# Side-chain swaps in a minibinder against a bacterial BRCT domain protein

The starting design is a helical minibinder of 94 residues, modelled against a bacterial BRCT domain-containing protein. Its first helix lies across the target and makes mostly hydrophobic contacts, its second brings acidic side chains up to a target arginine, and its third rests against a target proline.

Target sequence, possibly one domain of a larger protein: MNIRIQNFGENLLNRPSGREAFLMAKAYIFKDIKPTEEIVLDFEEIKVMTPSWLDEFITGIKTEFNNELKYINTENPSVSASLKTILV

Starting binder: PSYPERVRAFKRRAKILTLILLSMYMAQTLRRTGRKEVTEEELENAIDKIVNILYDEAKEENLDLTKEEIKKFVKKYIKENEKAIQEMLNKMMQ

Predicted starting complex, target first:
């Protein structure tokens, strides 16, 4: 399962919007997910992301789903910095 | 985790959030104005926005940090990390 993070916006800045994005993904994207599927987070074309937004989104996934997470297209400097902060 | 550990973790995130948000606010200002540098007033305004965001997050995490303490921390980070901020700003302007 590939999730284009840009679908939630190009500027992803605060915890409330990160939580809201997770709730939307839970309701519309993950509803029929199989336990063997990988969740691939695709950061292509993100302009700005903060650790606050990303932490809420990732924590929501990890709390309610056991699927493996992968991260692709993480070259944007704010995306890279945010991932480094929350995954350490 | 203990309260001191939660404060340290918050500060680690706050540094990266400051780096990203300050660079973003500066990039927006430079694009809007066509200038090569932000003014002291524009910088102070950006700092105040960042402090408000961090204060709201500190409250959500049950941390007893005041806006004054957070502003002091943010200003110290900016002073000590001007090169990293300039590099992030340059990347955002590309």
């Amino acid at each position: 399962m590939n999730i284009r993070i840009q679908n939630f916006g190009e500027n992803l800045l605060n915890r409330p919007s990160g939580r809201e994005a997770f709730l939307m993904a839970k309701a519309y994207i993950f509803k029929d997910i199989k336990p063997t599927e990988e969740i691939v987070l695709d950061f292509e074309e993100i302009k700005v992301m903060t650790p606050s937004w990303l932490d809420e989104f990732i924590t929501g996934i990890k709390t309610e789903f056991n699927n493996e997470l992968k991260y692709i297209n993480t070259e944007n400097p704010s995306v890279s910095a945010s991932l480094k902060t929350i995954l350490v | 985790p203990s309260y001191p550990e939660r404060v340290r973790a918050f500060k680690r995130r706050a540094k990266i959030l400051t780096l990203i948000l300050l660079s973003m606010y500066m990039a927006q200002t430079l694009r809007r104005t066509g200038r090569k540098e932000v003014t002291e007033e524009e910088l102070e305004n950006a700092i105040d926005k960042i402090v408000n965001i961090l204060y709201d997050e500190a409250k959500e995490e049950n941390l007893d940090l005041t806006k004054e303490e957070i502003k002091k921390f943010v200003k110290k980070y900016i002073k000590e990390n001007e090169k990293a901020i300039q590099e992030m700003l340059n990347k955002m302007m590309q």

All structures and binding effects here are computed, and none is measured. Each step makes one swap in the parent sequence, meaning the best design so far, and only a swap that improves the prediction is carried forward.

Step 1. E60Q changes a glutamate on the binder's second helix that only grazes target Arg15. The variant is predicted to bind neither more nor less strongly than the parent sequence. Gln60 stays just as peripheral, while binder Leu17 settles against target Thr50 and Ser52. A negative charge at position 60 appears dispensable.

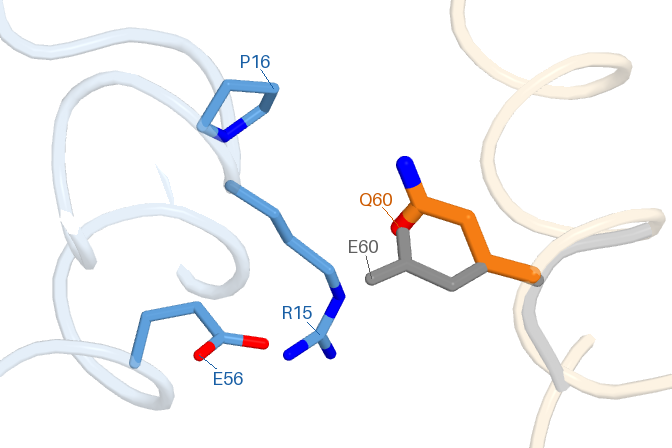
E60Q near target Arg15, Pro16 and Glu56, with the old side chain in gray, the new one in orange and target residues in blue. The close-ups each come from a single predicted structure, whose polar contacts are dashed; the text goes by what most predictions agree on, which may be fewer bonds.

Step 2. E57K reverses the charge of binder Glu57, which lies against target Arg15, forms a salt bridge with it and hydrogen-bonds to target Ser52. The swap greatly weakens the predicted association. No reliable bound arrangement emerges. Lysine would probably repel the arginine, and its side chain cannot accept a hydrogen bond.

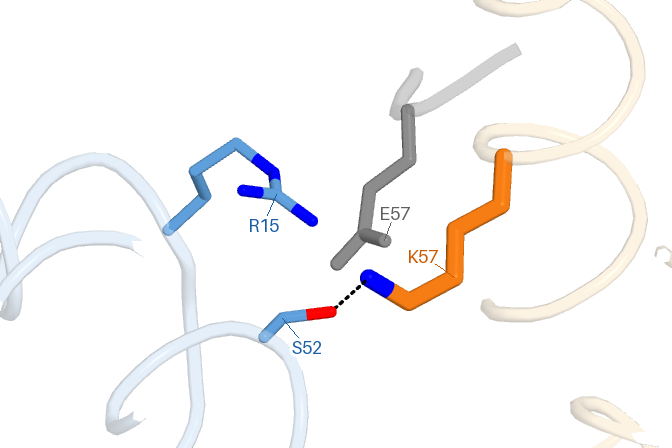
E57K beside target Arg15 and Ser52.

Step 3. K91I replaces a lysine on the binder's third helix that leans on target Pro77. The variant is expected to lose much of its affinity, and its placement becomes uncertain. Lysine's long, flexible chain may reach the proline ring in a way that a shorter, branched isoleucine cannot.

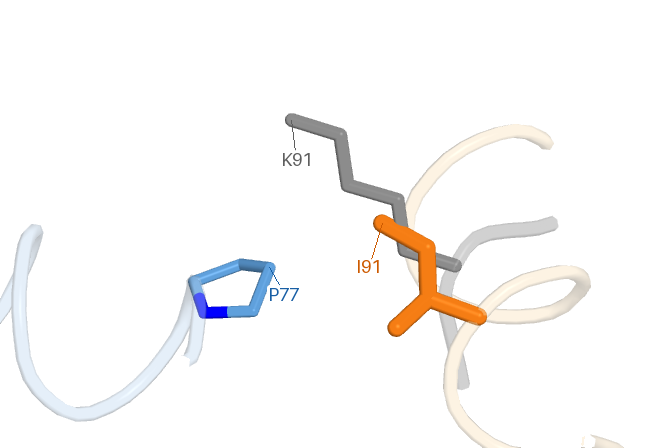
K91I beside target Pro77.

Step 4. I20L alters a residue on the binder's first helix that nestles among target Met49, Thr50 and Ser78. Predicted affinity declines sharply, with no dependable model of the complex. Leucine and isoleucine have the same atoms but branch at different carbons, so this site seems to select for shape as well as hydrophobicity.

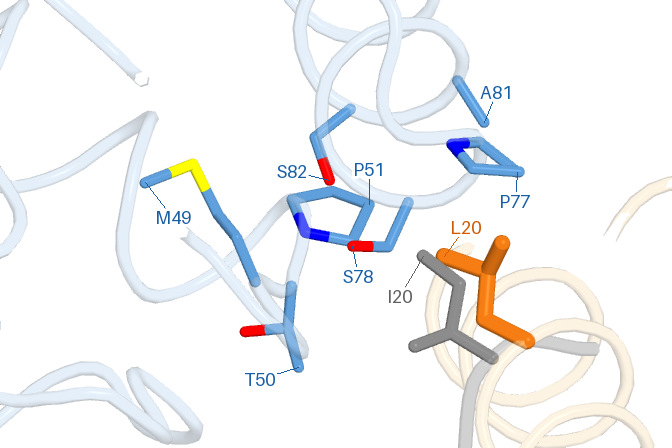
I20L among target Met49, Thr50, Ser78 and their neighbors.

Step 5. E61A trims binder Glu61, which forms a salt bridge with target Arg15. The variant is modelled as a weaker binder than the parent sequence. Ala61 makes no lasting contact, and the first helix's packing changes: binder Leu17 gains contacts, while Ile16 lets go of target Ala81 and Thr85, and Ile20 of target Met49. The missing salt bridge is the likeliest cause.

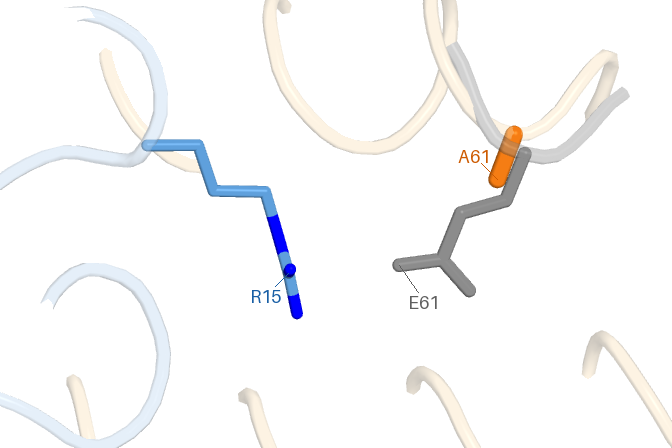
E61A beside target Arg15.

Step 6. M24F puts an aromatic ring in place of binder Met24, which touches target Leu13 and Val48. The computed association is essentially unaltered. Phe24 keeps Val48 and reaches target Asn11, and binder Leu21 takes over the Leu13 contact. Binder Ile16 and Ile20 lose some packing, so gains and losses may cancel.

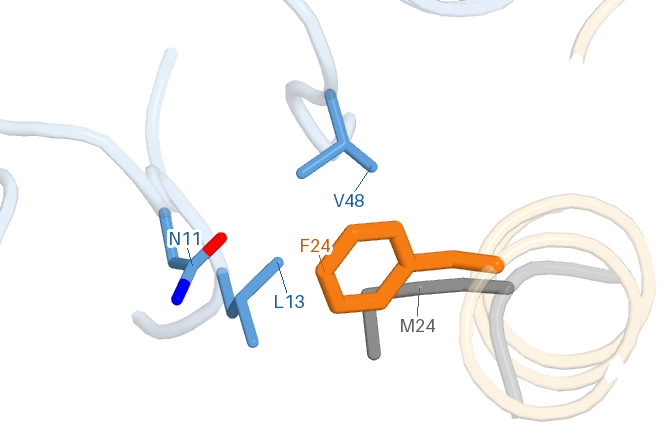
M24F with target Asn11, Leu13 and Val48.

Step 7. E57V places a small hydrophobic side chain where binder Glu57 engages target Arg15 and Ser52. The variant is predicted to lose a great deal of affinity and cannot be placed with confidence. Valine offers neither a salt bridge nor a side-chain hydrogen bond, which suggests that this spot needs a polar partner.

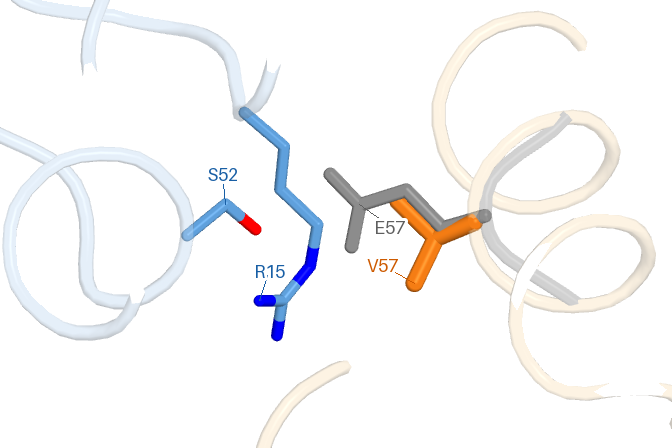
E57V laid onto the parent's pose, with target Arg15 and Ser52.

Step 8. E61N substitutes a shorter, neutral amide for binder Glu61, a salt-bridge partner of target Arg15. Computed affinity declines. Asn61 holds no steady contact, while binder Leu17 gains target Thr50 and binder Ile16 loses target Thr85. Taken with the alanine result, this suggests that position 61 needs glutamate's charge, its reach or both.

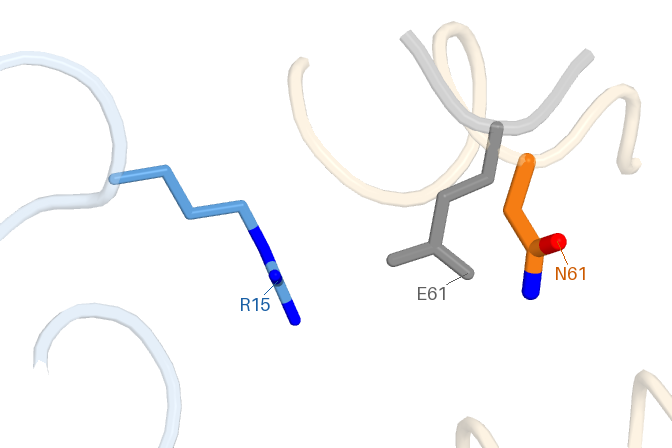
E61N beside target Arg15.

Step 9. E57Q keeps the length but removes the charge of binder Glu57, the partner of target Arg15 and Ser52. The variant is by far the weaker binder in the prediction, and it has no trustworthy pose. One reading is that a side chain this long is only accommodated here when it carries a negative charge.

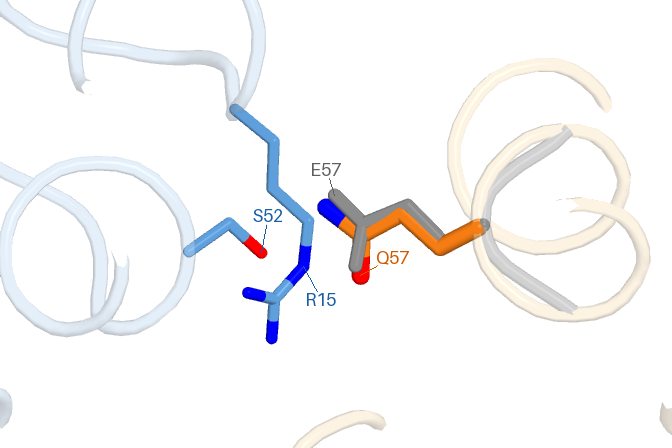
E57Q laid onto the parent's pose, with target Arg15 and Ser52.

Step 10. M88N exchanges binder Met88, which sits against target Pro77, for a short polar residue. The modelled association weakens severely, leaving the binder's position unresolved. A proline ring presents a nonpolar face, which asparagine is probably too short and too polar to cover.

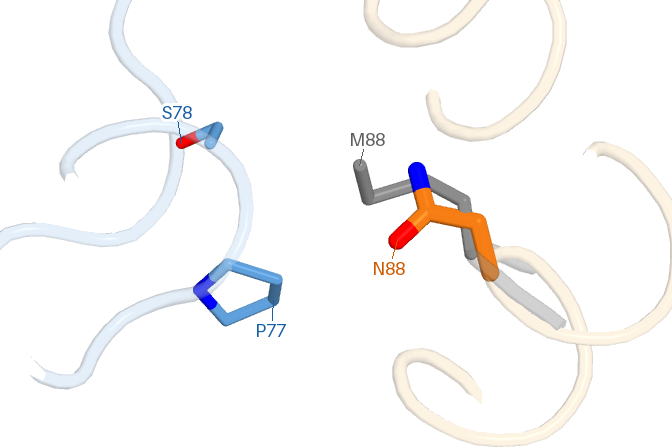
M88N laid onto the parent's pose, with target Pro77 and Ser78.

Step 11. I16V removes one carbon from binder Ile16, which touches target Pro51, Ala81 and Thr85. The variant is expected to gain affinity, and it becomes the parent sequence. Val16 keeps Pro51 and Ala81, and binder Met92 now meets target Val48. The smaller side chain may let the binder seat more comfortably.

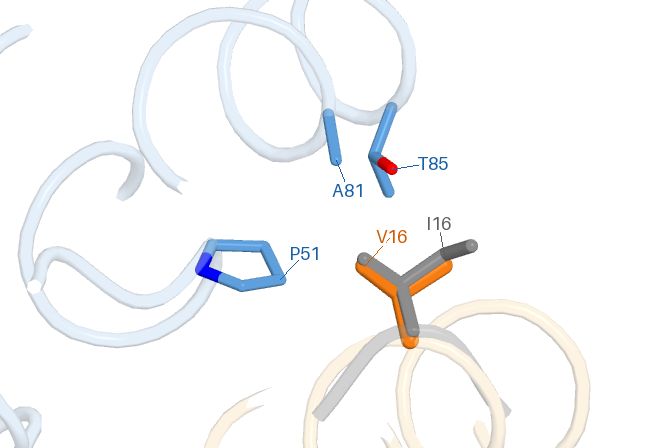
I16V with target Pro51, Ala81 and Thr85.

Step 12. E60K reverses the charge of binder Glu60, which in this parent lies near the similarly charged target Glu56. Predicted affinity declines. Lys60 forms no salt bridge with Glu56 and only brushes target Pro16, while binder Leu17 picks up target Thr50. Since neutral glutamine is tolerated, the trouble may be a positive charge near target Arg15, though the contacts do not show this.

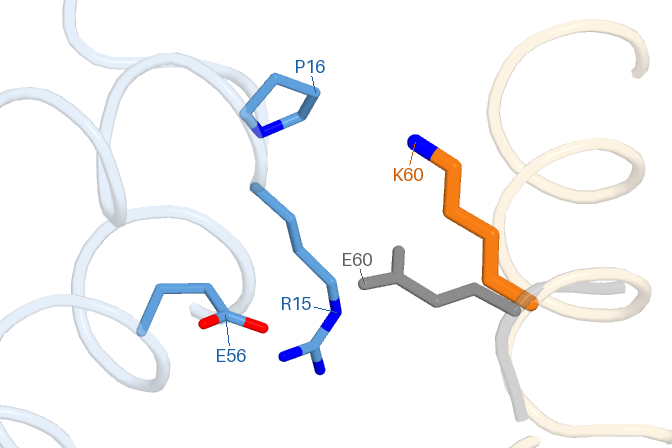
E60K near target Arg15, Pro16 and Glu56.

Step 13. L17D introduces an acid at binder Leu17, which makes only glancing contact with target Pro51 and Ser52. The variant is predicted to be the stronger binder and is carried forward. Asp17 hydrogen-bonds to both the backbone and the side chain of Ser52. Binder Arg12 also bonds to the backbone of target Thr85, and binder Arg13 meets target Pro51 and Asp55. These gains seem to outweigh the loss of the salt bridge between binder Glu57 and target Arg15.

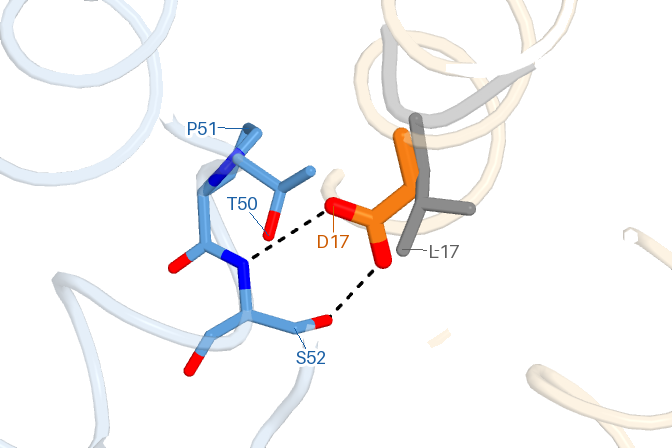
L17D with target Thr50, Pro51 and Ser52.

Step 14. M88F sets a rigid ring where binder Met88 meets target Pro77. Relative to the parent sequence, the computed association weakens. Phe88 keeps Pro77 and adds target Ser78, so the contacts alone do not explain the loss. Methionine's flexibility may simply give a better fit.

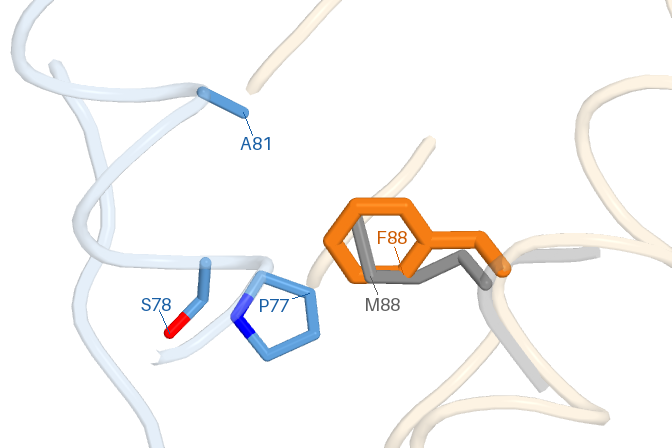
M88F with target Pro77, Ser78 and Ala81.

Step 15. E57N shortens and neutralizes binder Glu57, which now rests on target Arg15 and hydrogen-bonds to its backbone and to target Ser52. The variant is predicted to gain a great deal of affinity and becomes the parent sequence. Asn57 keeps those interactions and adds target Asn14, which binder Ile53 also reaches. Binder Asp17 and Glu60 gain packing, while binder Arg13 and Met92 lose some. With the salt bridge already gone, a shorter hydrogen-bonding group may draw the second helix closer, as glutamine presumably would not.

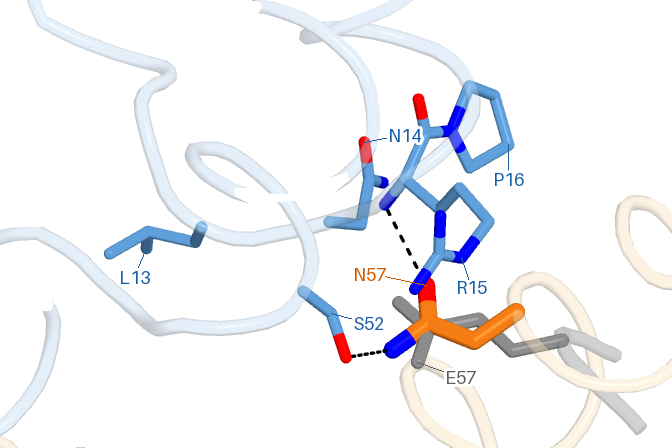
E57N among target Leu13, Asn14, Arg15, Pro16 and Ser52.

Step 16. L21M offers an unbranched chain in place of binder Leu21, which contacts target Leu13 and Thr50. Modelled affinity holds steady, so leucine stays. Met21 touches the same residues, with small packing trades elsewhere, suggesting that either hydrophobic shape serves.

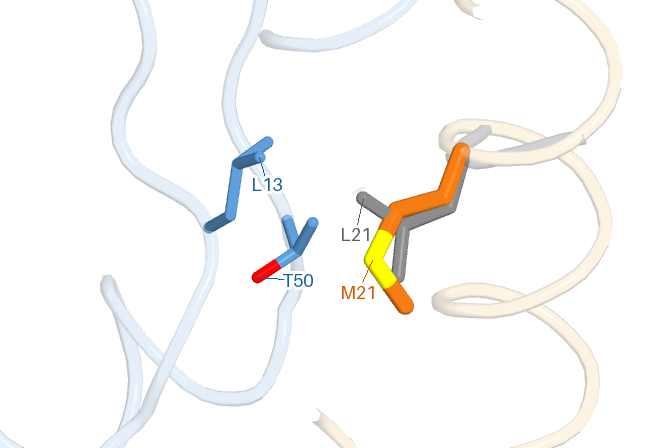
L21M with target Leu13 and Thr50.

Step 17. D56G deletes the side chain of binder Asp56, which scarcely reaches target Pro16. The variant is computed to be about as strong a binder as the parent sequence. Gly56 is equally marginal and no other contacts change, as might be expected at the rim of an interface.

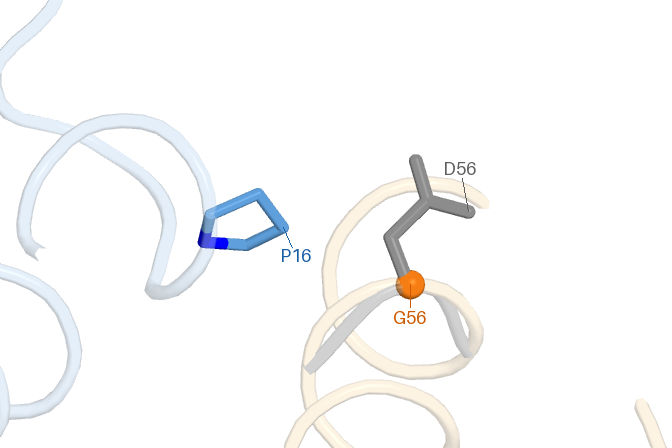
D56G beside target Pro16.

Step 18. D17T replaces binder Asp17, which lies against target Pro51 and hydrogen-bonds to target Ser52. The predicted association weakens greatly. Thr17 touches only target Thr50, binder Arg13 loses a salt bridge with target Asp55, and binder Ile20 leaves target Met49. A hydroxyl on a branched side chain apparently cannot reproduce the carboxylate's hold on Ser52.

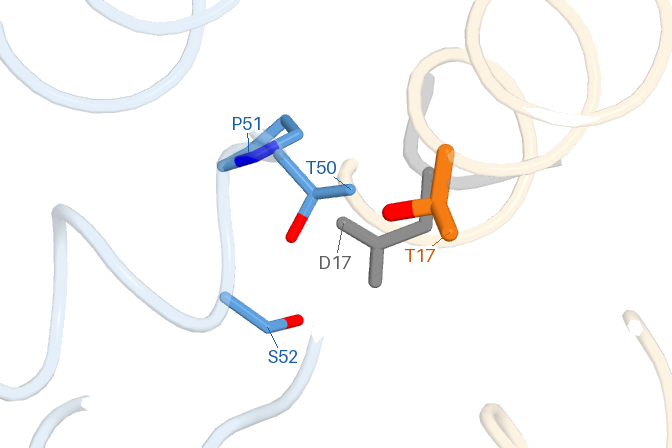
D17T with target Thr50, Pro51 and Ser52.

Step 19. R13Y changes binder Arg13, which forms a salt bridge with target Asp55 and touches target Ile86, but also sits near the positive target Arg15. The variant is expected to keep roughly the parent's affinity and is not carried forward. Tyr13 hydrogen-bonds to Asp55 and lies against target Pro51 and Thr85, while binder Ile53 reaches target Leu13. New packing and reduced repulsion may offset the lost salt bridge.

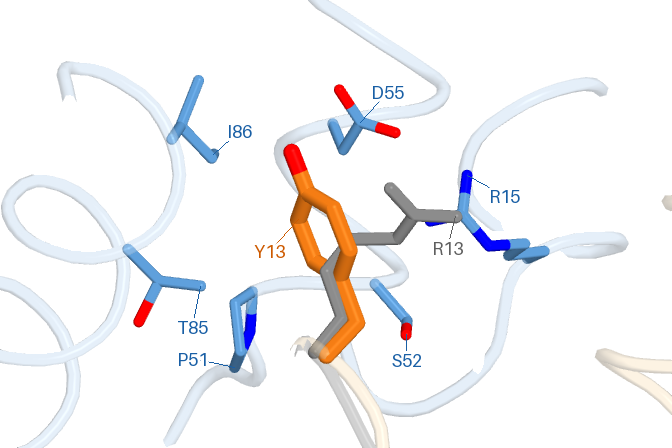
R13Y among target Arg15, Pro51, Asp55, Thr85 and Ile86.

The best design overall is I16V+L17D+E57N. It is predicted to bind far better than the starting design, and its interface is modelled with confidence.

Final binder: PSYPERVRAFKRRAKVDTLILLSMYMAQTLRRTGRKEVTEEELENAIDKIVNILYDNAKEENLDLTKEEIKKFVKKYIKENEKAIQEMLNKMMQ

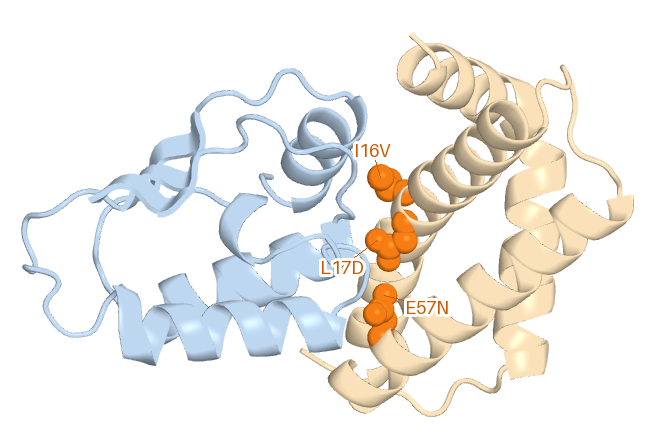
The whole final complex, with the target in pale blue, the binder in pale orange and the side chains that differ from the start as orange spheres.

The predictions favor a binder that meets target Ser52 and Arg15 with well-matched polar groups. On the binder, that means aspartate at 17 to hydrogen-bond to Ser52, asparagine at 57 to link Ser52 with the Arg15 backbone, and glutamate at 61 to pair with the arginine's charge. Asparagine at 57 is tested only alongside Val16 and Asp17, so its benefit may depend on them.

Around this polar center, the predictions favor closely fitted packing: binder Val16 against target Pro51 and Ala81, binder Ile20 against target Met49, Thr50 and Ser78, and the flexible chains of binder Met88 and Lys91 over target Pro77. Binder positions 13, 21, 24 and 56 each tolerate the one alternative tried. The swaps to avoid, by these predictions, are threonine or leucine at 17, leucine at 20, lysine at 57 or 60, valine or glutamine at 57, short neutral residues at 61, asparagine or phenylalanine at 88, and isoleucine at 91.